# Interface edits in a minibinder against an Xcc1710-like protein

The target was an Xcc1710-like domain-containing protein from *Thioalkalivibrio*.

Target sequence: MLFSEVTSEESYIVTGYESGAVGINQVGYTRSLIVRPNALQQDWPVDTIDALAVEHLQSVIDHPPEVLLIGTGEVQRFPDRVVWRHLRSEGFGVEIMDTAAACRTYNLIMAEGREVAAALIIDGGD

Starting binder: MSKKKKKLRKVKKKLIKLLKSVGKEEKELLKKYKDQLEKLFEEAENDDDDEYGVARLASFGRSLANDPELEKLQDSPKFQKFLKTAKEATQ

Modelled complex:
Amino acid sequence: MLFSEVTSEESYIVTGYESGAVGINQVGYTRSLIVRPNALQQDWPVDTIDALAVEHLQSVIDHPPEVLLIGTGEVQRFPDRVVWRHLRSEGFGVEIMDTAAACRTYNLIMAEGREVAAALIIDGGD
Amino acid sequence: MSKKKKKLRKVKKKLIKLLKSVGKEEKELLKKYKDQLEKLFEEAENDDDDEYGVARLASFGRSLANDPELEKLQDSPKFQKFLKTAKEATQ
């Protein structure tokens, strides 16, 4: 799992989405990731929503945003009830949507100046 | 039948009316969501955890509201009424 950061004068912006890949600052990623305006967590080991567990979101829980977006892949699905209830108990907003919608919503929330994190499952392309 | 389950059935009825009222192009756009939504309603009706079931439907409704392929439907009174009914069912 790789972490990257940018200066406060730069932000990680989603620049594209297609089946199997997400573009961030014009770099294509084919593995799931967690993106924040100032940080990028690469090679996030969650290939499907069914594999998502609370420990996979520990970095988000440790540094809570105002809103966490969970992009569930090409099709909107919902996390397991244990995961959902834990996240609901954390006090930040949680929105669950397909990954394309999460990418668009992330950019919109970031443009509003709100603190957002997007955990993006990338499951297409195979 | 609980108040939340009655609200969920009302949302299902409005979806069926919406699907009957839209044109062929819009119906194809909604097709990918139809089976998923019917399954979500069945699971929510049979699930003792009403809060979890409602949260799943709320999440699905937001995906519909934010889907650019459904942009043609944003001005449809029946689509907006469906979204409003779904939002109210999650309260």
């Amino acid at each position: 799992m790789l972490f990257s950061e940018v200066t406060s004068e730069e932000s990680y912006i989603v620049t594209g989405y297609e089946s199997g890949a997400v573009g961030i600052n014009q770099v294509g990623y084919t593995r799931s990731l967690i993106v924040r305006p100032n940080a990028l967590q690469q090679d996030w080991p969650v290939d499907t929503i069914d594999a998502l567990a609370v420990e996979h979101l520990q970095s988000v829980i440790d540094h809570p945003p105002e809103v966490l977006l969970i992009g569930t892949g090409e099709v909107q699905r919902f996390p397991d009830r244990v995961v959902w209830r834990h996240l609901r108990s954390e006090g930040f907003g949680v929105e669950i949507m397909d990954t394309a919608a999460a990418c668009r919503t992330y950019n919109l929330i970031m443009a509003e100046g709100r603190e957002v994190a997007a955990a993006l499952i990338i499951d297409g392309g195979d | 039948m609980s108040k939340k389950k009655k609200k969920l059935r009302k949302v299902k009825k409005k979806l069926i009316k919406l699907l009957k009222s839209v044109g062929k192009e819009e119906k194809e756009l909604l097709k990918k969501y139809k089976d998923q939504l019917e399954k979500l309603f069945e699971e929510a009706e049979n699930d003792d955890d009403d809060e979890y079931g409602v949260a799943r439907l709320a999440s699905f409704g937001r995906s519909l509201a934010n889907d650019p392929e459904l942009e043609k439907l944003q001005d449809s009174p029946k689509f907006q009424k469906f979204l409003k009914t779904a939002k109210e069912a999650t309260q």

All structures and changes in binding were computed predictions, not laboratory measurements.

## Helix 3 and the surrounding scaffold

The binder mutant Y52Q+R62E+P68K was predicted to bind more weakly than the starting design. Binder Y52 had rested against target F78, D80, R81 and W84, binder R62 had formed a salt bridge with target E95, and binder P68 had touched target R104. The mutant could not be placed reliably, so ring loss at 52 and charge repulsion at 62 were only plausible causes.

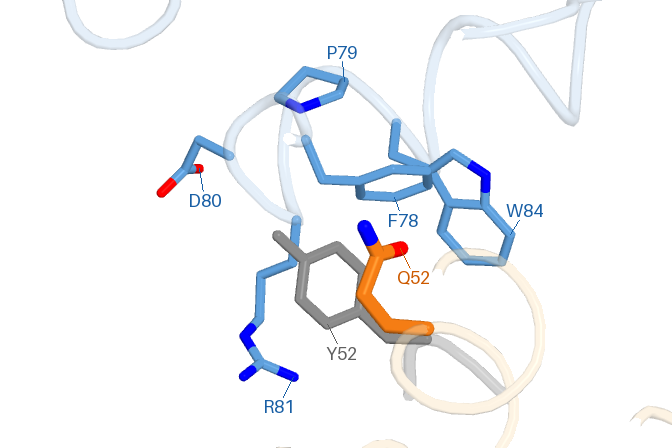
Y52Q overlaid on the earlier pose, with the old side chain gray, the new one orange and target F78, R81 and W84 blue. Each close-up shows one of several predicted models, with close polar atoms joined by dashes; only those that persist from model to model count as bonds in the text.

Q80R raised computed binding sharply and became the working design. Neither side chain at this helix 5 position held a steady contact with the target. The backbone of binder T90 gained a hydrogen bond to target R88, but the contacts did not clearly explain so large a gain.

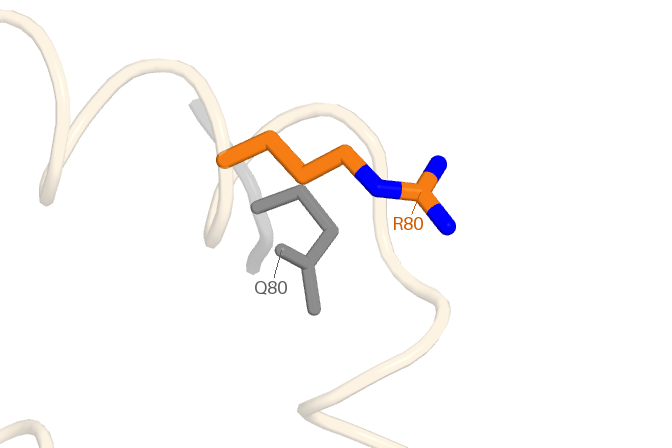
Q80R, with the old binder overlaid on the new pose and no target residue near enough to show.

F60Y was expected to be a much weaker binder than the working design. In helix 3, F60 had packed against target Q76, which tyrosine only grazed, and salt bridges to target R81 and R85 were lost elsewhere. The added hydroxyl may have been hard to accommodate.

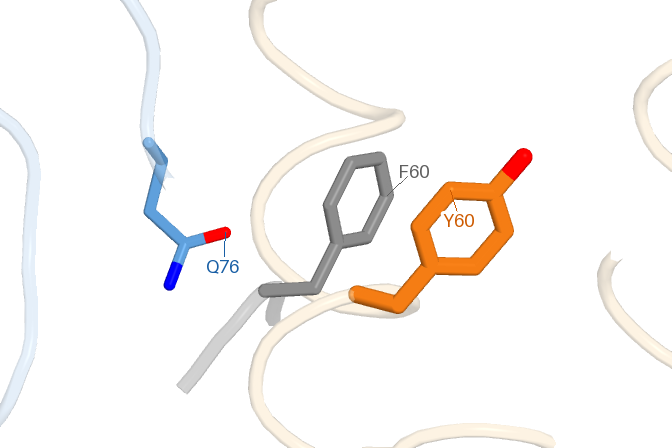
F60Y beside target Q76.

With S59A, computed binding went down. This helix 3 serine had hydrogen-bonded to target Q76 and the backbone of target I96, whereas alanine kept only the packing against target F78. Binder S63 also lost its hydrogen bonds to target D98, suggesting that the S59 hydroxyl supported a local polar network in this design.

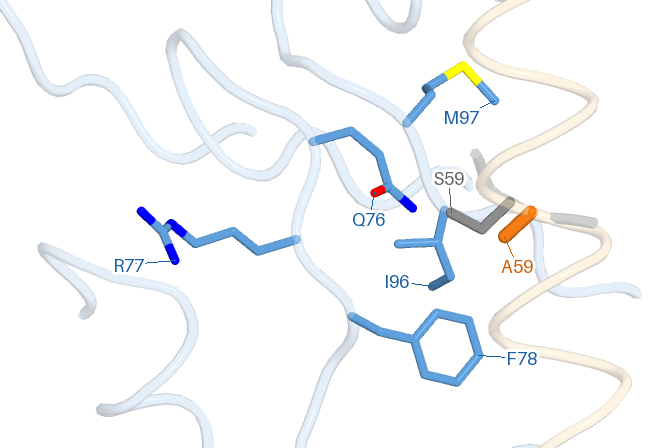
S59A among target Q76, F78 and I96.

R56Y+F60L was predicted to bind far more weakly. Tyrosine at 56 preserved the contact with target F78, but leucine at 60 scarcely reached target Q76, and salt bridges to target R81 and R85 again dropped out. The resemblance to F60Y pointed toward position 60, though neither edit was isolated.

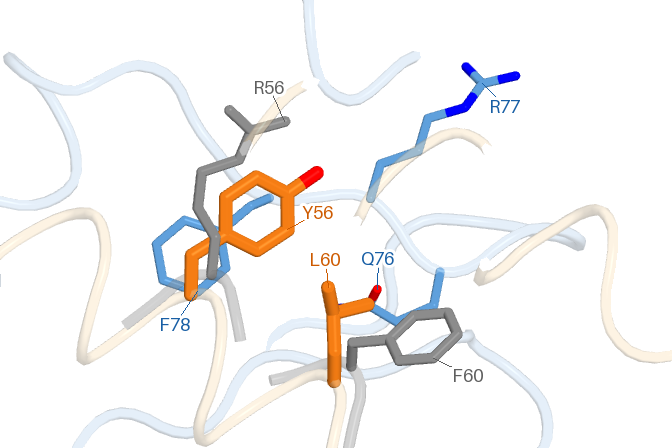
R56Y+F60L near target Q76, R77 and F78.

## The acidic patch and neighboring contacts

Computed binding fell steeply with Q36T+E51F. In helix 2, the shorter threonine lost the hydrogen bonds that Q36 had made to target Q76. Binder E51 had paired with target R85 and R88, while phenylalanine merely lay against the latter and could not offset its charge. New salt bridges from binder D50 evidently did not compensate.

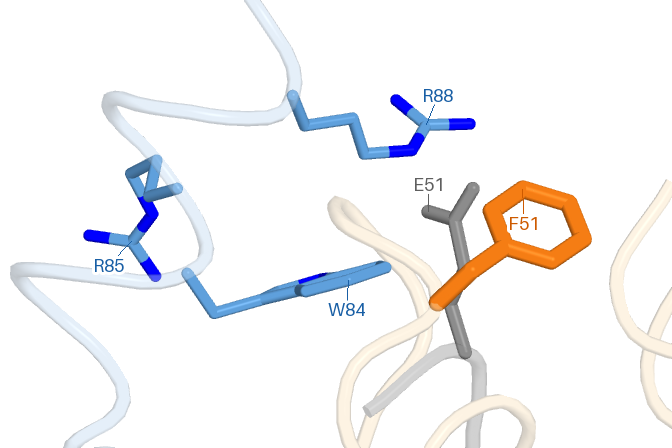
E51F with target W84, R85 and R88.

D49K+A55S+R56H was expected to be a far weaker binder, and its position on the target was uncertain. In the binder loop before helix 3, D49 had paired with target R81 and R85, which would probably repel lysine. Serine added polarity where binder A55 had met target F78 and W84, and histidine shortened another side chain touching target F78.

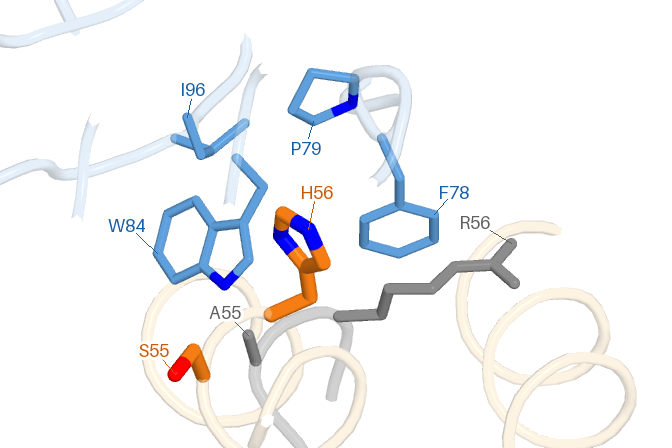
A55S and R56H near target F78, W84 and I96.

## The end of helix 3 and the following loop

S63F+K72E was predicted to bind much more tightly and became the working design, retaining Q80R. Binder S63 had hydrogen-bonded to target D98; phenylalanine instead packed across target Q76, M97 and D98. Binder Q36 gained contact with target V75, while binder S59 lost its hydrogen bond to target Q76. Burial of the ring was a likely benefit, although K72E, which had no stable target contact from helix 4, could also have contributed.

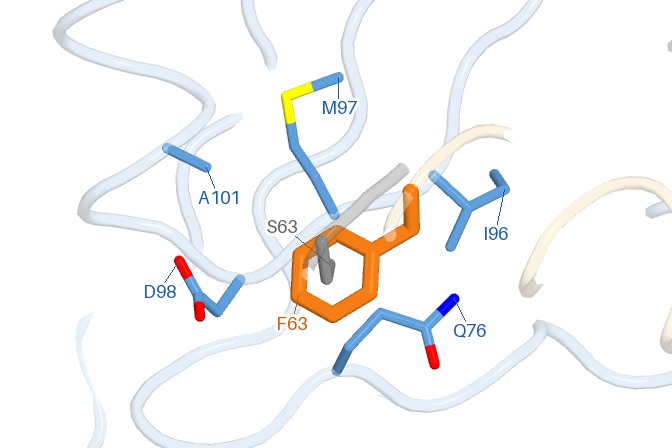
S63F with target Q76, M97 and D98.

L15A+R56K+F60Y lowered computed binding relative to the new working design. Lysine still touched target F78, and this time tyrosine stayed against target Q76, but binder Q36 lost its hydrogen bond to that residue's backbone. L15A, in helix 1, lay outside the interface and may have affected the fold. The contacts singled out no edit.

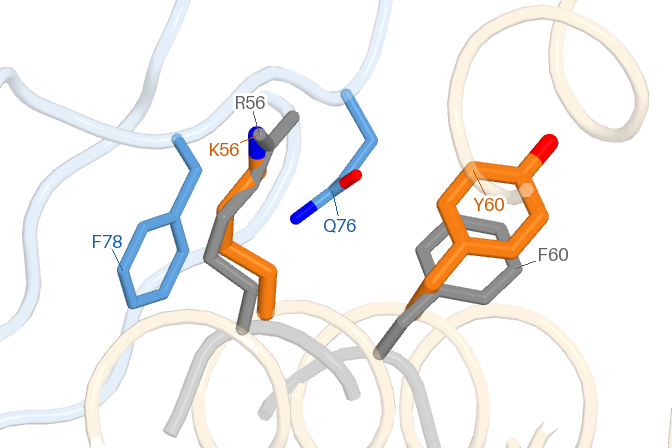
R56K and F60Y beside target Q76 and F78.

D67Q alone was expected to give a much weaker binder. Neither residue at this loop position consistently touched the target, yet binder Q36 lost its packing with target V75, as did binder F60 with target Q76. Aspartate may have stabilized the turn after helix 3, but no direct contact explained the result.

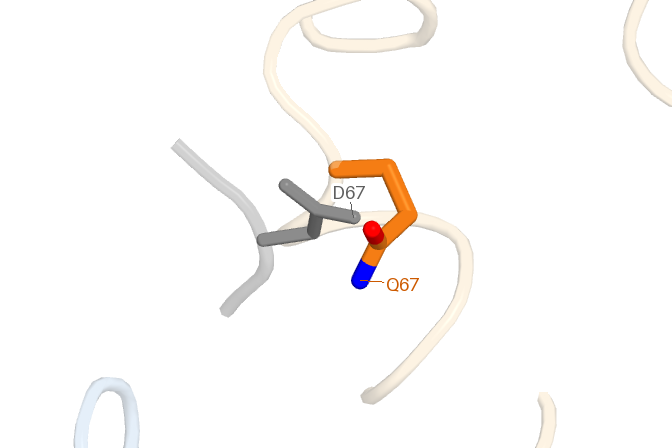
D67Q, with the old binder overlaid on the new pose and no target residue within drawing range.

Q36R+F63S sent computed binding far down. Arginine only brushed target V75 and lost glutamine's hydrogen bond to the backbone of target Q76. Restoring serine at 63 gave up the packing against target M97 and D98. This was consistent with a useful role for the ring, although the paired edit prevented a clean test.

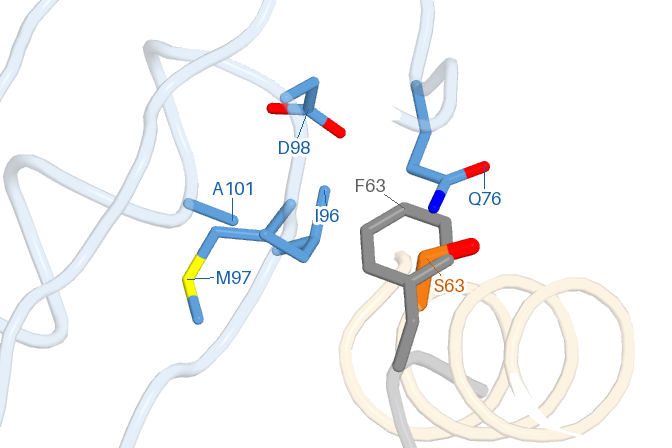
F63S near target Q76, M97 and D98.

F60Y+N66I was predicted to bind much more weakly. At the end of helix 3, isoleucine reached target M97, where asparagine had held no steady contact. Tyrosine, however, hardly met target Q76, and binder Q36 lost its contacts with target V75 and Q76. Its earlier result alone made F60Y the likelier cause.

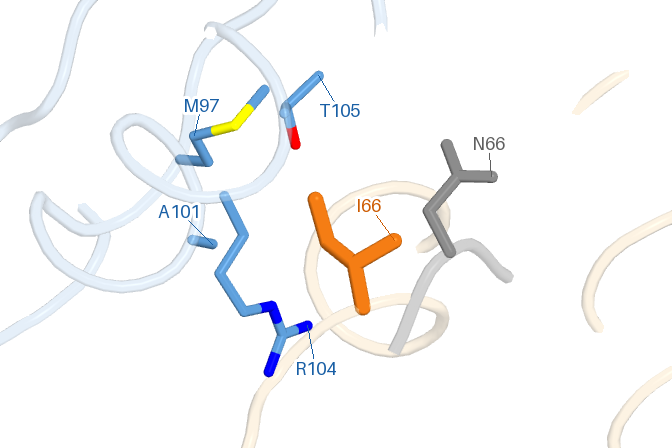
N66I with target M97, A101, R104 and T105.

For D35K+N66V+R80Q, computed binding dropped sharply, and no dependable binding geometry emerged. None of the replaced residues had been in steady contact with the target, so the contacts offered no explanation. Undoing the favorable Q80R edit may have mattered, as may the charge reversal in helix 2.

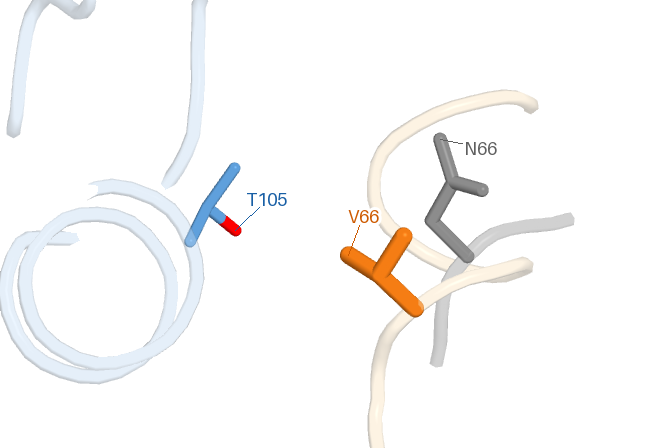
N66V near target T105.

## Contacts along the length of helix 3

E51L+Y52T was expected to be a far weaker binder and could not be positioned with confidence. Leucine removed the charge that had paired with target R85 and R88. Threonine removed the ring that had spanned target F78, D80, R81 and W84, at a position that had also hydrogen-bonded to the backbone of target P79. Either loss could have loosened this end of the helix.

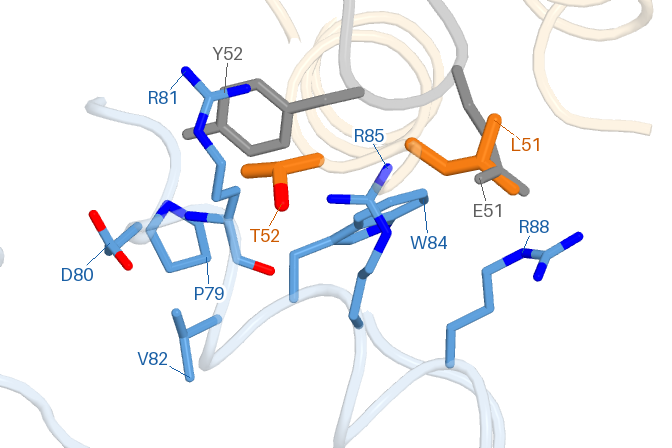
E51L+Y52T overlaid on the earlier pose, with target R81, W84, R85 and R88.

S59A+N66I+Q74M was predicted to bind more tightly and was carried forward as the working design. Alanine packed against target I96 as well as F78, isoleucine met target M97, and binder F63 extended its contact to target A101. M74, in binder helix 4, stayed off the interface. S59A had lowered computed binding earlier, but the serine's hydrogen bonds to the target had since disappeared, so removing its hydroxyl may now have cost little. The gain could not be assigned to any one edit.

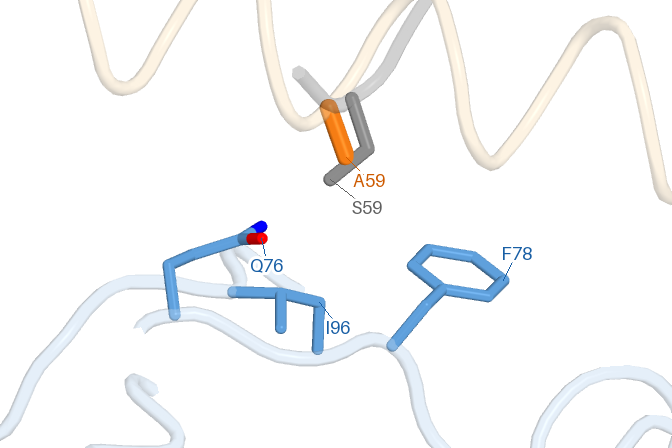
S59A beside target Q76, F78 and I96.

Against this working design, D35K+R56K+D67Q greatly reduced computed binding. Local changes were small: position 35 stayed clear of the target, K56 kept the contact with target F78, and Q67 only skimmed target A101 and R104. Elsewhere, target R85 exchanged binder D49 and E51 for binder D50 as its partner. D67Q was a plausible contributor, given its effect alone.

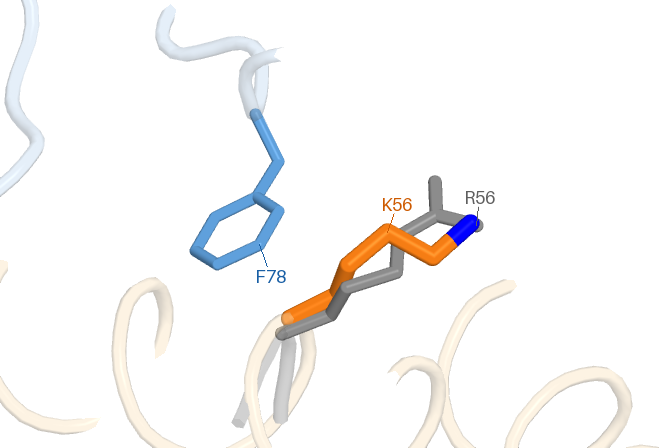
R56K next to target F78.

E51R+F60H was predicted to bind far more weakly, with no trustworthy model of the complex. Arginine put a positive charge where glutamate had paired with target R85 and R88, and histidine put a smaller, more polar ring where phenylalanine had met target Q76. Repulsion and poorer packing were both reasonable inferences.

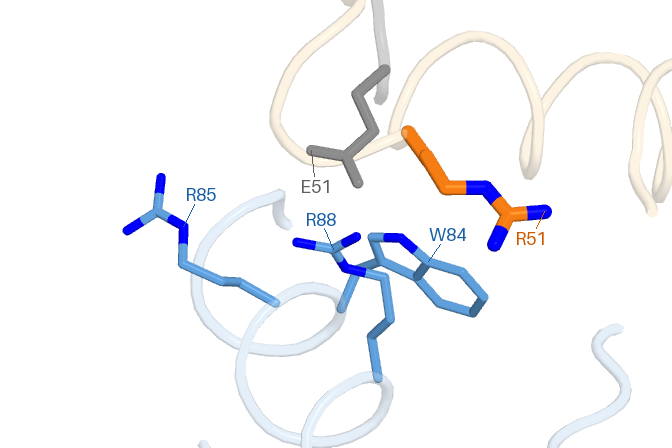
E51R facing target W84, R85 and R88.

## The interface as a whole

The best design carried S59A+S63F+N66I+K72E+Q74M+Q80R. It was predicted to bind much more tightly than the starting design, with a confidently modelled interface.

Final binder: MSKKKKKLRKVKKKLIKLLKSVGKEEKELLKKYKDQLEKLFEEAENDDDDEYGVARLAAFGRFLAIDPELEELMDSPKFRKFLKTAKEATQ

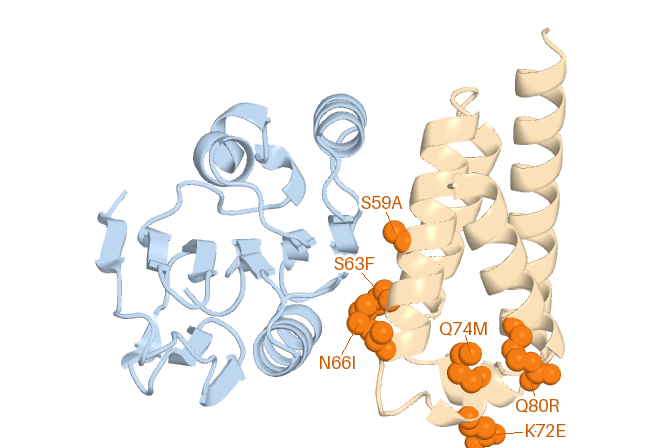
The final complex, with the target pale blue, the binder pale orange and side chains that differ from the start as orange spheres.

The predictions favored a binder whose helix 3 joined an acidic end to a largely nonpolar face. Acidic side chains at binder positions 47, 49 and 51 met target R81, R85 and R88. Binder Y52 and a small A55 covered target F78 and W84, with binder R56 also lying against target F78. Further along, the preferred residues were phenylalanine at 60 against target Q76 and, in combination, A59, F63 and I66 over the surface around target I96 and M97. At the edges, binder Q36 met target V75, binder R62 paired with target E95, and binder P68 touched target R104. Binder D67 and R80 were also favored, despite little or no direct contact.

The predictions disfavored mutants that put positive charge at binder position 49 or 51, a hydrophobic residue at 51, or a nonaromatic residue at 52, although these edits always came with others. Every mutant that replaced binder F60 or D67 had lower computed binding. Alanine at 59 depended on context: it was disfavored while the serine hydrogen-bonded to the target, but was part of a favored combination once its neighbors were hydrophobic.